# A minibinder against a cyanobacterial hydrogenase maturation protease

This site asks a binder to cover nonpolar helical side chains while also accommodating the charges and exposed backbone of the loops around them. Burying a greasy surface is generally favorable, but a polar group that loses its water needs a new partner. The target is a hydrogenase maturation protease from Cyanophyceae, and the binder is a 94-residue miniprotein with three helices. All structures and binding effects here are computed, and none is measured.

Target sequence: MMDYLIIGFGNTLRGDDGVGPQVAEAIAQWQLANVRSRSVHQLTPELAAEIAQAQTVIFVDATVQGETVQWRAIAAGAEAPCTAHYADPRSLLVISQILYGRSPQAYELLIPAVDFSFGETLSETTKNNLKVALEKLKKILGSDLQKA

Starting binder: RRRRRRDDDDSSDMLREALVRLEPQLARAAQKRREYARENPDIDDEDIRRRVVRENRRFAKEIFEELLDSLEDVDDDEARHEKRTFRKLLRLLN

Here is the predicted structure of the unmutated complex.
């Protein structure tokens, strides 16, 4: 029984594509009660069981569209194109709902990214967006903790 | 591993097909959950969820088995990955 599950995903060897995992790792260091954080290379079906145990799941990913950090609600379904099996959060929500009958409140946090060259470092642009993303998440997660 | 499927549309066709077939079942399950609750105002929501999950798992198993069978005679790397994926999904249903 967890309030939040954060799943940051992306290839940490491809520059800014590692920003999702870096968010997840940063949140893990915050050691917040009832918050679990996962840093993964790609989404897999094993995550569906953990997703079903959360009240809210937040998927953190890089995006090449837009200039600002984007926060949006998502729901189970095939509305967006499916890629590489479970690479899409909506697909994973479908699996969770079918297998376990639970679908948490779900959001995407999309972080603008510009450089996907081989390497483990984020561009300056994406580092700045990472800071904005972490500030937003601190408000979201901190607000709920104050209701204890 | 890190092996990426090719960029052609066929690399994700089986999972996409499964999800397309499962979406109507999700809609029916939501409707059935509302109907069960209305007809049984004293029933525990967890019991209603379990009944719906049992039906959904049966339907999903049939779809995953059909799609896995369609790959029976296909033996390239993409087909092996899809077979592994659907076998894993079938194991999660148990």
């Amino acid at each position: 029984m967890m309030d939040y599950l954060i799943i940051g995903f992306g290839n940490t060897l491809r520059g800014d594509d590692g920003v999702g995992p870096q968010v997840a790792e940063a949140i893990a260091q915050w050691q917040l009660a009832n918050v679990r954080s996962r840093s993964v290379h790609q989404l897999t079906p094993e995550l569906a069981a953990e997703i079903a145990q959360a009240q809210t799941v937040i998927f953190v990913d890089a995006t090449v569209q837009g200039e600002t950090v984007q926060w949006r609600a998502i729901a189970a379904g095939a509305e967006a194109p499916c890629t590489a099996h479970y690479a899409d959060p909506r697909s994973l929500l479908v699996i969770s709902q079918i297998l376990y009958g639970r679908s948490p409140q779900a959001y995407e946090l999309l972080i603008p990214a510009v450089d996907f060259s081989f390497g483990e470092t984020l561009s300056e642009t994406t580092k700045n967006n990472l800071k904005v993303a972490l500030e937003k998440l601190k408000k979201i997660l901190g607000s709920d903790l104050q209701k204890a | 591993r890190r092996r990426r499927r090719r960029d052609d549309d066929d690399s994700s066709d089986m999972l996409r097909e499964a999800l397309v077939r499962l979406e109507p079942q999700l809609a029916r399950a939501a409707q059935k959950r509302r109907e069960y609750a209305r007809e049984n105002p004293d029933i525990d929501d967890e019991d209603i969820r379990r009944r719906v999950v049992r039906e959904n798992r049966r339907f999903a198993k049939e779809i995953f088995e059909e799609l896995l069978d369609s790959l029976e005679d296909v033996d390239d790397d993409e087909a092996r990955h899809e077979k592994r994926t659907f076998r894993k999904l079938l194991r999660l249903l148990n």

At the start, binder helix 1 lies along target Ser91, Val94 and Ile98. Helix 2 meets the target from Ile98 to Arg102, and helix 3 covers target Pro45, Glu46, Ile95 and Leu99. Each round tests one swap, chosen by a script, on the best design so far, called the current lead.

## The N-terminal tail and helix 3

In round 1, grafting Arg1 to Ser onto the starting binder leaves its predicted grip on the target about the same. Neither side chain makes a lasting contact from the tip of the tail. The pose shifts and some contacts change elsewhere, with no evident net effect, so the swap is not kept.

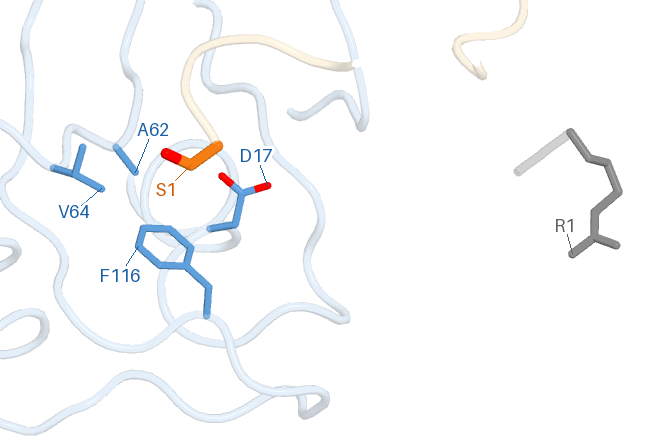
Binder Arg1 to Ser, with the old binder overlaid on the new pose, shows the old side chain in gray, the new in orange and target Asp17, Ala62, Val64 and Phe116 in blue. Dashes in these pictures mark polar contacts in a single prediction; the text follows the consensus of the predictions, so the two can differ.

Round 2 swaps binder Leu89 to Lys, which sharply reduces predicted binding. From helix 3, the leucine rests against target Pro45 and Ile95. The lysine variant cannot be placed reliably on the target, so its contacts are unknown. A likely cause is the cost of pushing a charge between nonpolar side chains. Leu89 stays.

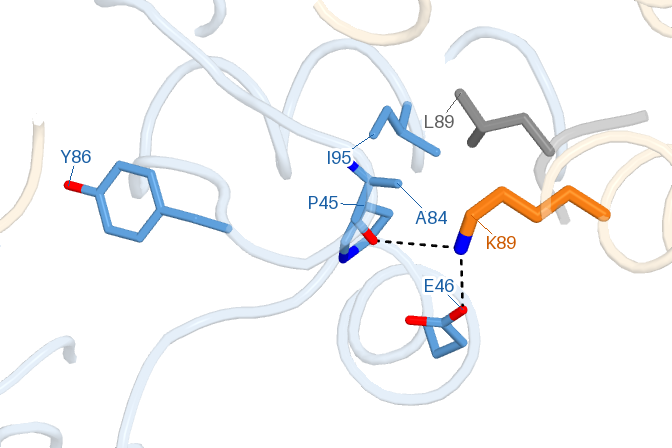
Binder Leu89 to Lys is shown with target Pro45, Glu46, Ala84, Tyr86 and Ile95.

## Helix 2 and target Arg102

Against the current lead, the round 3 variant, binder Glu46 to His, loses on predicted affinity. The glutamate forms a salt bridge with target Arg102, whereas histidine finds no stable partner. Binder Arg49 also loses touch with Arg102, and binder Arg33 loses its hydrogen bond to the backbone of target Gly101. A mostly neutral histidine probably cannot balance this cluster of positive charges, and the swap is dropped.

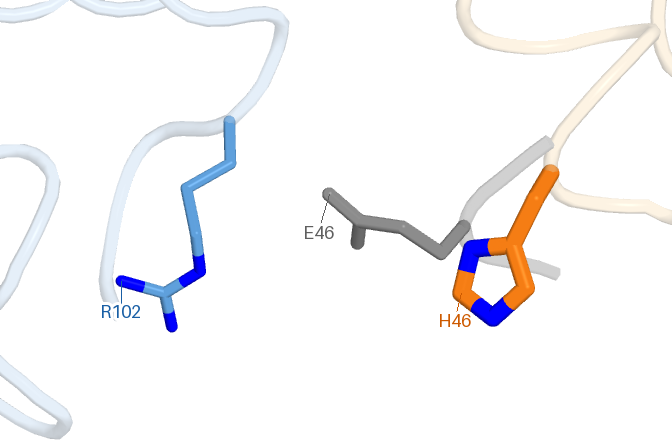
Binder Glu46 to His is shown with target Arg102.

In round 4, grafting Glu46 to Asp onto the current lead leaves its modelled grip essentially unchanged. The shorter acid only grazes target Arg102, the pose shifts, and binder Arg3 meets target Phe116. Set beside the histidine result, this suggests that a negative charge nearby matters more than a fully formed salt bridge, although the new tail contact could also compensate. The binder keeps Glu46.

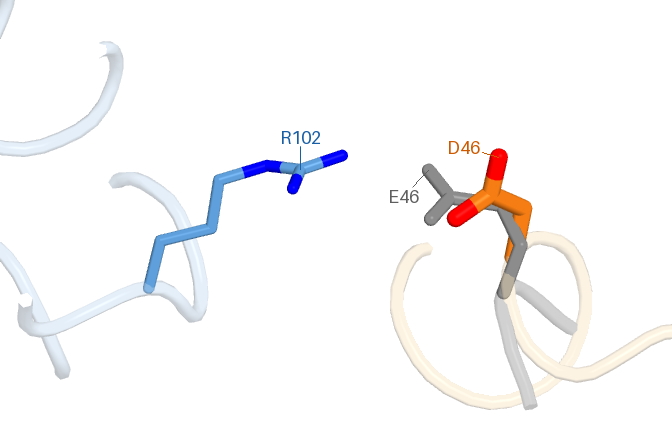
Binder Glu46 to Asp is shown with target Arg102.

Round 5 swaps binder Arg49 to Glu, which reduces computed binding. The arginine donates a hydrogen bond to the backbone of target Tyr100 and lies against Gly101 and Arg102, despite sharing the latter's charge. Glutamate cannot donate that bond and only brushes target Gln97 and Gly101. The pose shifts, and the salt bridge from binder Glu46 is among the contacts lost. The arginine's reach and backbone bond appear to outweigh any repulsion, and it stays.

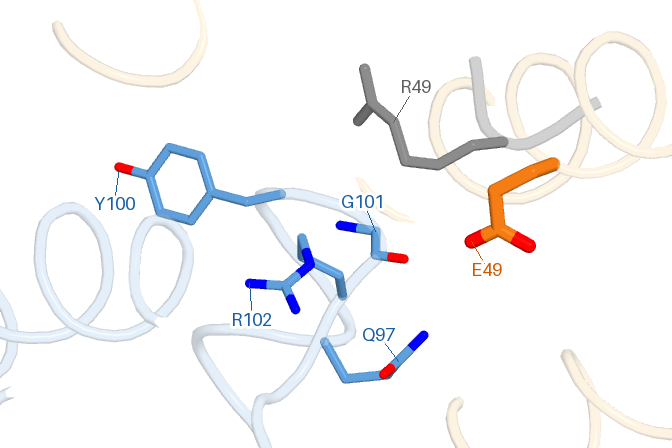
Binder Arg49 to Glu is shown with target Gln97, Tyr100, Gly101 and Arg102.

## The tail and the surface around target Pro45 and Ile95

The round 6 variant, binder Arg5 to Lys, ties with the current lead on predicted affinity. The arginine has no settled contact, and the lysine, which preserves the charge, just skims target His85. A new contact between binder Val20 and target Pro81 brings no clear benefit, and the swap is set aside.

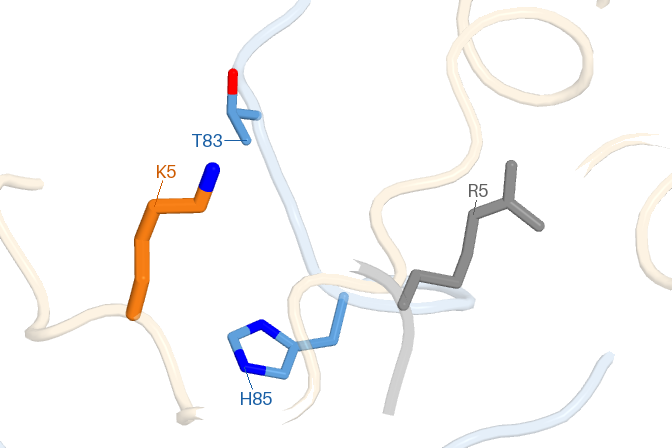
Binder Arg5 to Lys is shown with target Thr83 and His85, with the old binder overlaid on the new pose.

In round 7, grafting Leu15 to Trp onto the current lead improves its predicted grip. Near the start of helix 1, the leucine touches target His85 and Tyr86. Tryptophan spreads across target Pro45, Tyr86, Ala87, Ser91 and Ile95, and hydrogen bonds to the Tyr86 backbone. Its broad ring plausibly fills space that leucine leaves open, while offering an NH group to the neighboring loop.

Elsewhere, binder Arg3 gains a salt bridge with target Asp17, while binder Leu22, Leu89 and Leu92 each give up some packing. Trp15 is carried forward.

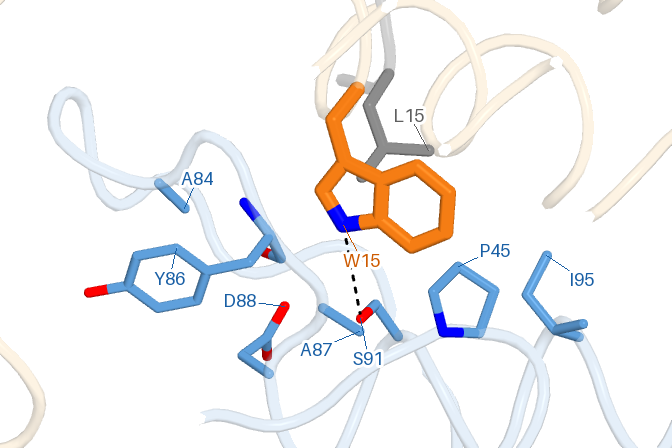
Binder Leu15 to Trp is shown with target Pro45, Ala84, Tyr86, Ala87, Asp88, Ser91 and Ile95.

Round 8 swaps binder Lys88 to Ile, which boosts modelled binding. On helix 3, the lysine lies against target Glu46 and forms a salt bridge with it. Isoleucine gives up the charge pair but touches both target Pro45 and Glu46. Binder Leu89 also regains target Ile95 and binder Arg1 meets target Phe9, though binder Thr85 slips off Pro45. Nonpolar cover seems to be worth more here than a salt bridge that must compete with water. Ile88 joins the current lead.

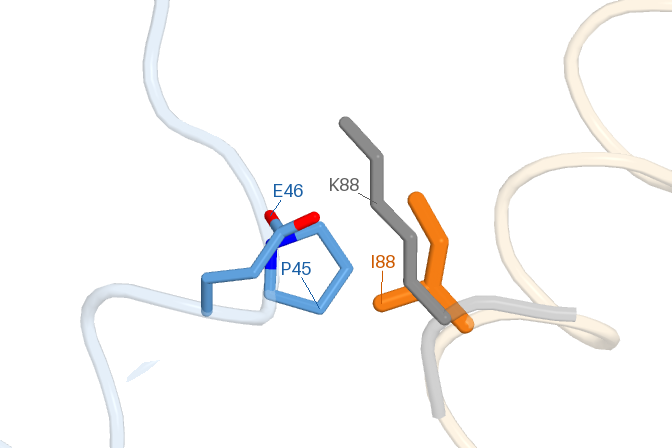
Binder Lys88 to Ile is shown with target Pro45 and Glu46.

Against the current lead, the round 9 variant, binder Leu19 to Ile, wins on predicted affinity. Leucine reaches target Ser91 and Val94 from helix 1, and isoleucine keeps both while adding Ala78 and Ile95. The two side chains are the same size, so the gain probably reflects a shape that fits better. Binder Arg16 also picks up target Glu79 and Pro81, and binder Thr85 returns to target Pro45.

Binder Trp15 loses its bond to the backbone of target Tyr86, which suggests that this bond is dispensable. Ile19 is kept.

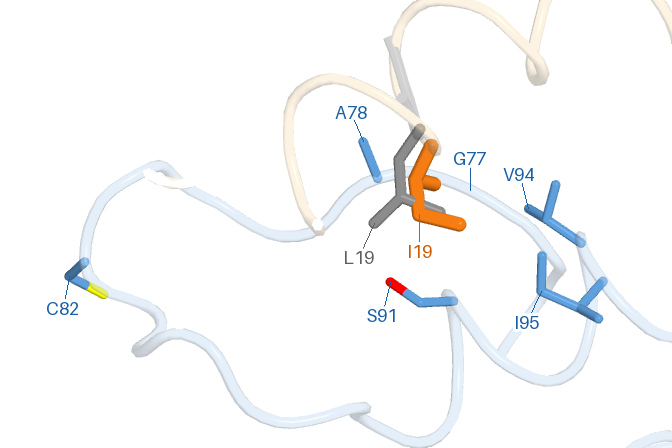
Binder Leu19 to Ile is shown with target Gly77, Ala78, Cys82, Ser91, Val94 and Ile95.

## The target's His85 loop and binder helix 1

In round 10, grafting Glu82 to Gln onto the current lead leaves its computed grip much as it is. This helix 3 glutamate sits against target His85 and hydrogen bonds to it, while glutamine makes only glancing contact. The bond apparently adds little, perhaps because other binder residues also engage His85. Glu82 remains.

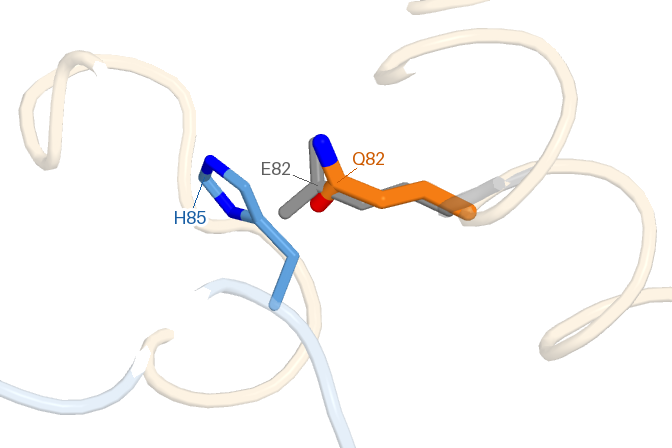
Binder Glu82 to Gln is shown with target His85.

Round 11 swaps binder Leu22 to Ala, which reduces predicted binding. In the current lead, this helix 1 leucine spans target Val94 and Ile98, but alanine reaches only Ile98. Binder Glu82 also loses its bond to target His85, and new contacts from binder Arg1 and Trp15 do not make up the difference. A methyl group is probably too small to cover this nonpolar stretch, and Leu22 stays.

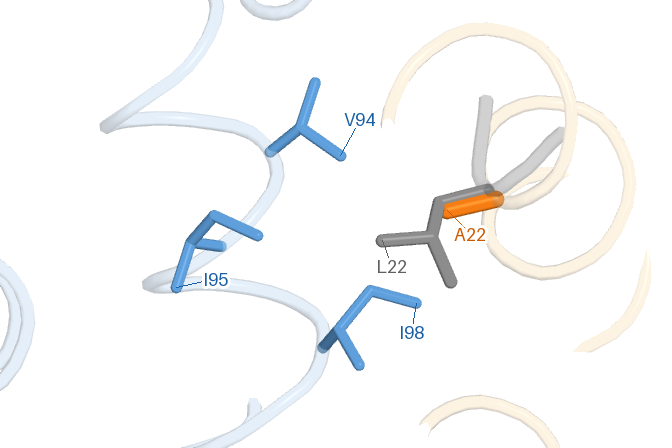
Binder Leu22 to Ala is shown with target Val94, Ile95 and Ile98.

Against the current lead, the round 12 variant, binder Asp13 to Glu, ties on modelled affinity. From the loop before helix 1, aspartate brushes target Thr83, Ala84 and His85, while the longer glutamate holds no steady contact. Binder Ser12 comes against His85 as binder Glu78 and Glu82 lose their hydrogen bonds to it, again suggesting that those bonds are replaceable. The swap is not kept.

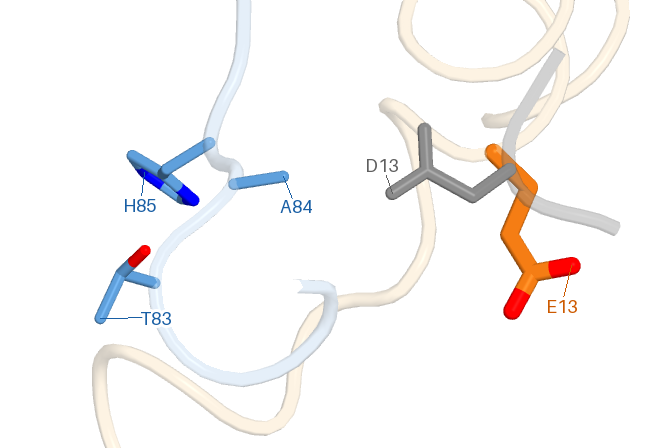
Binder Asp13 to Glu is shown with target Thr83, Ala84 and His85.

In round 13, grafting Arg6 to Lys onto the current lead makes no clear difference to its predicted grip. The tail arginine leans on target His85 and hydrogen bonds to it, and lysine does neither. Binder Trp15 regains contact with target Tyr86, which may offset the loss, or a bond from a presumably mobile tail may simply be worth little. Arg6 remains.

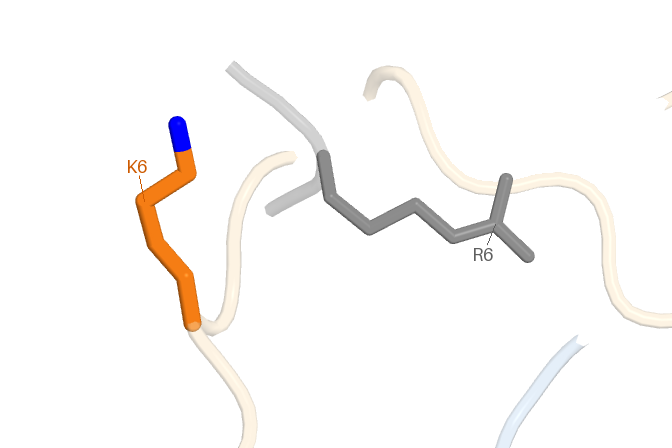
Binder Arg6 to Lys is shown with the old binder overlaid on the new pose and no target residue near enough to draw.

Round 14 swaps binder Arg16 to Val, which does not appreciably alter computed binding. From helix 1, the arginine hydrogen bonds to the backbone of target Glu79 and rests on Pro81. Valine loses both contacts, while binder Asp13 settles against target Ala84. The contacts do not clearly explain the tie. Arg16 is retained.

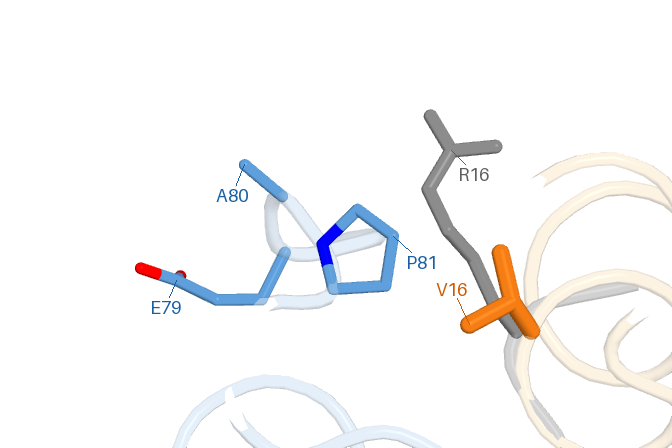
Binder Arg16 to Val is shown with target Glu79, Ala80 and Pro81.

The round 15 variant, binder Gln25 to Val, draws level with the current lead on predicted affinity. Both side chains touch target Ile98 from helix 1, and binder Glu23 loses its contact with target Gly77. Valine is more hydrophobic but reaches nothing new, which may be why it brings no gain. Gln25 stays.

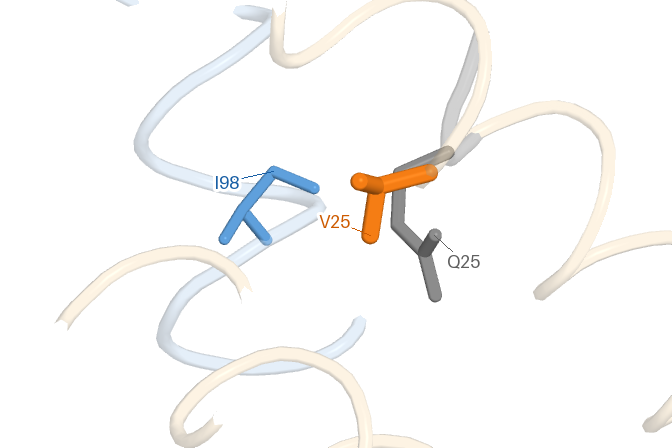
Binder Gln25 to Val is shown with target Ile98.

## The whole interface

The best design overall is the lead from round 9, which carries Leu15 to Trp, Lys88 to Ile and Leu19 to Ile. Its predicted binding is far better than that of the starting binder, and its interface is modelled with confidence.

Final binder: RRRRRRDDDDSSDMWREAIVRLEPQLARAAQKRREYARENPDIDDEDIRRRVVRENRRFAKEIFEELLDSLEDVDDDEARHEKRTFRILLRLLN

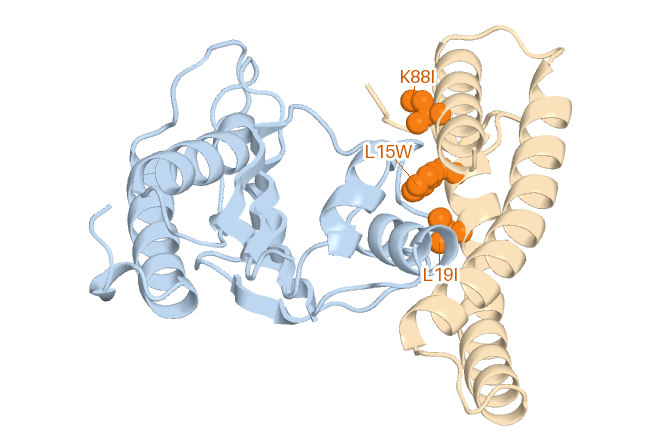
The final complex shows the target in pale blue and the binder in pale orange, with side chains that differ from the start as orange spheres.

## What the site asks of a binder

The predictions favor well-fitted nonpolar side chains over target Pro45 and the helix bearing Ser91, Val94, Ile95 and Ile98. On binder helix 1, that means a large aromatic at position 15, isoleucine over leucine at 19, and the bulk of leucine at 22. On helix 3, it means isoleucine at 88, beside target Glu46, and leucine at 89.

Near target Tyr100 and Arg102, the predictions favor polar partners: an acid at binder position 46, either Glu or Asp, and an arginine at 49 that can bond to the target backbone. The swaps tried at binder positions 1, 5, 6, 13, 16, 25 and 82 make little predicted difference, even where they remove a hydrogen bond.

The modelled outcomes argue most strongly against lysine at binder position 89. They also argue against shrinking position 22 to alanine, removing the acid at 46 or reversing the charge at 49.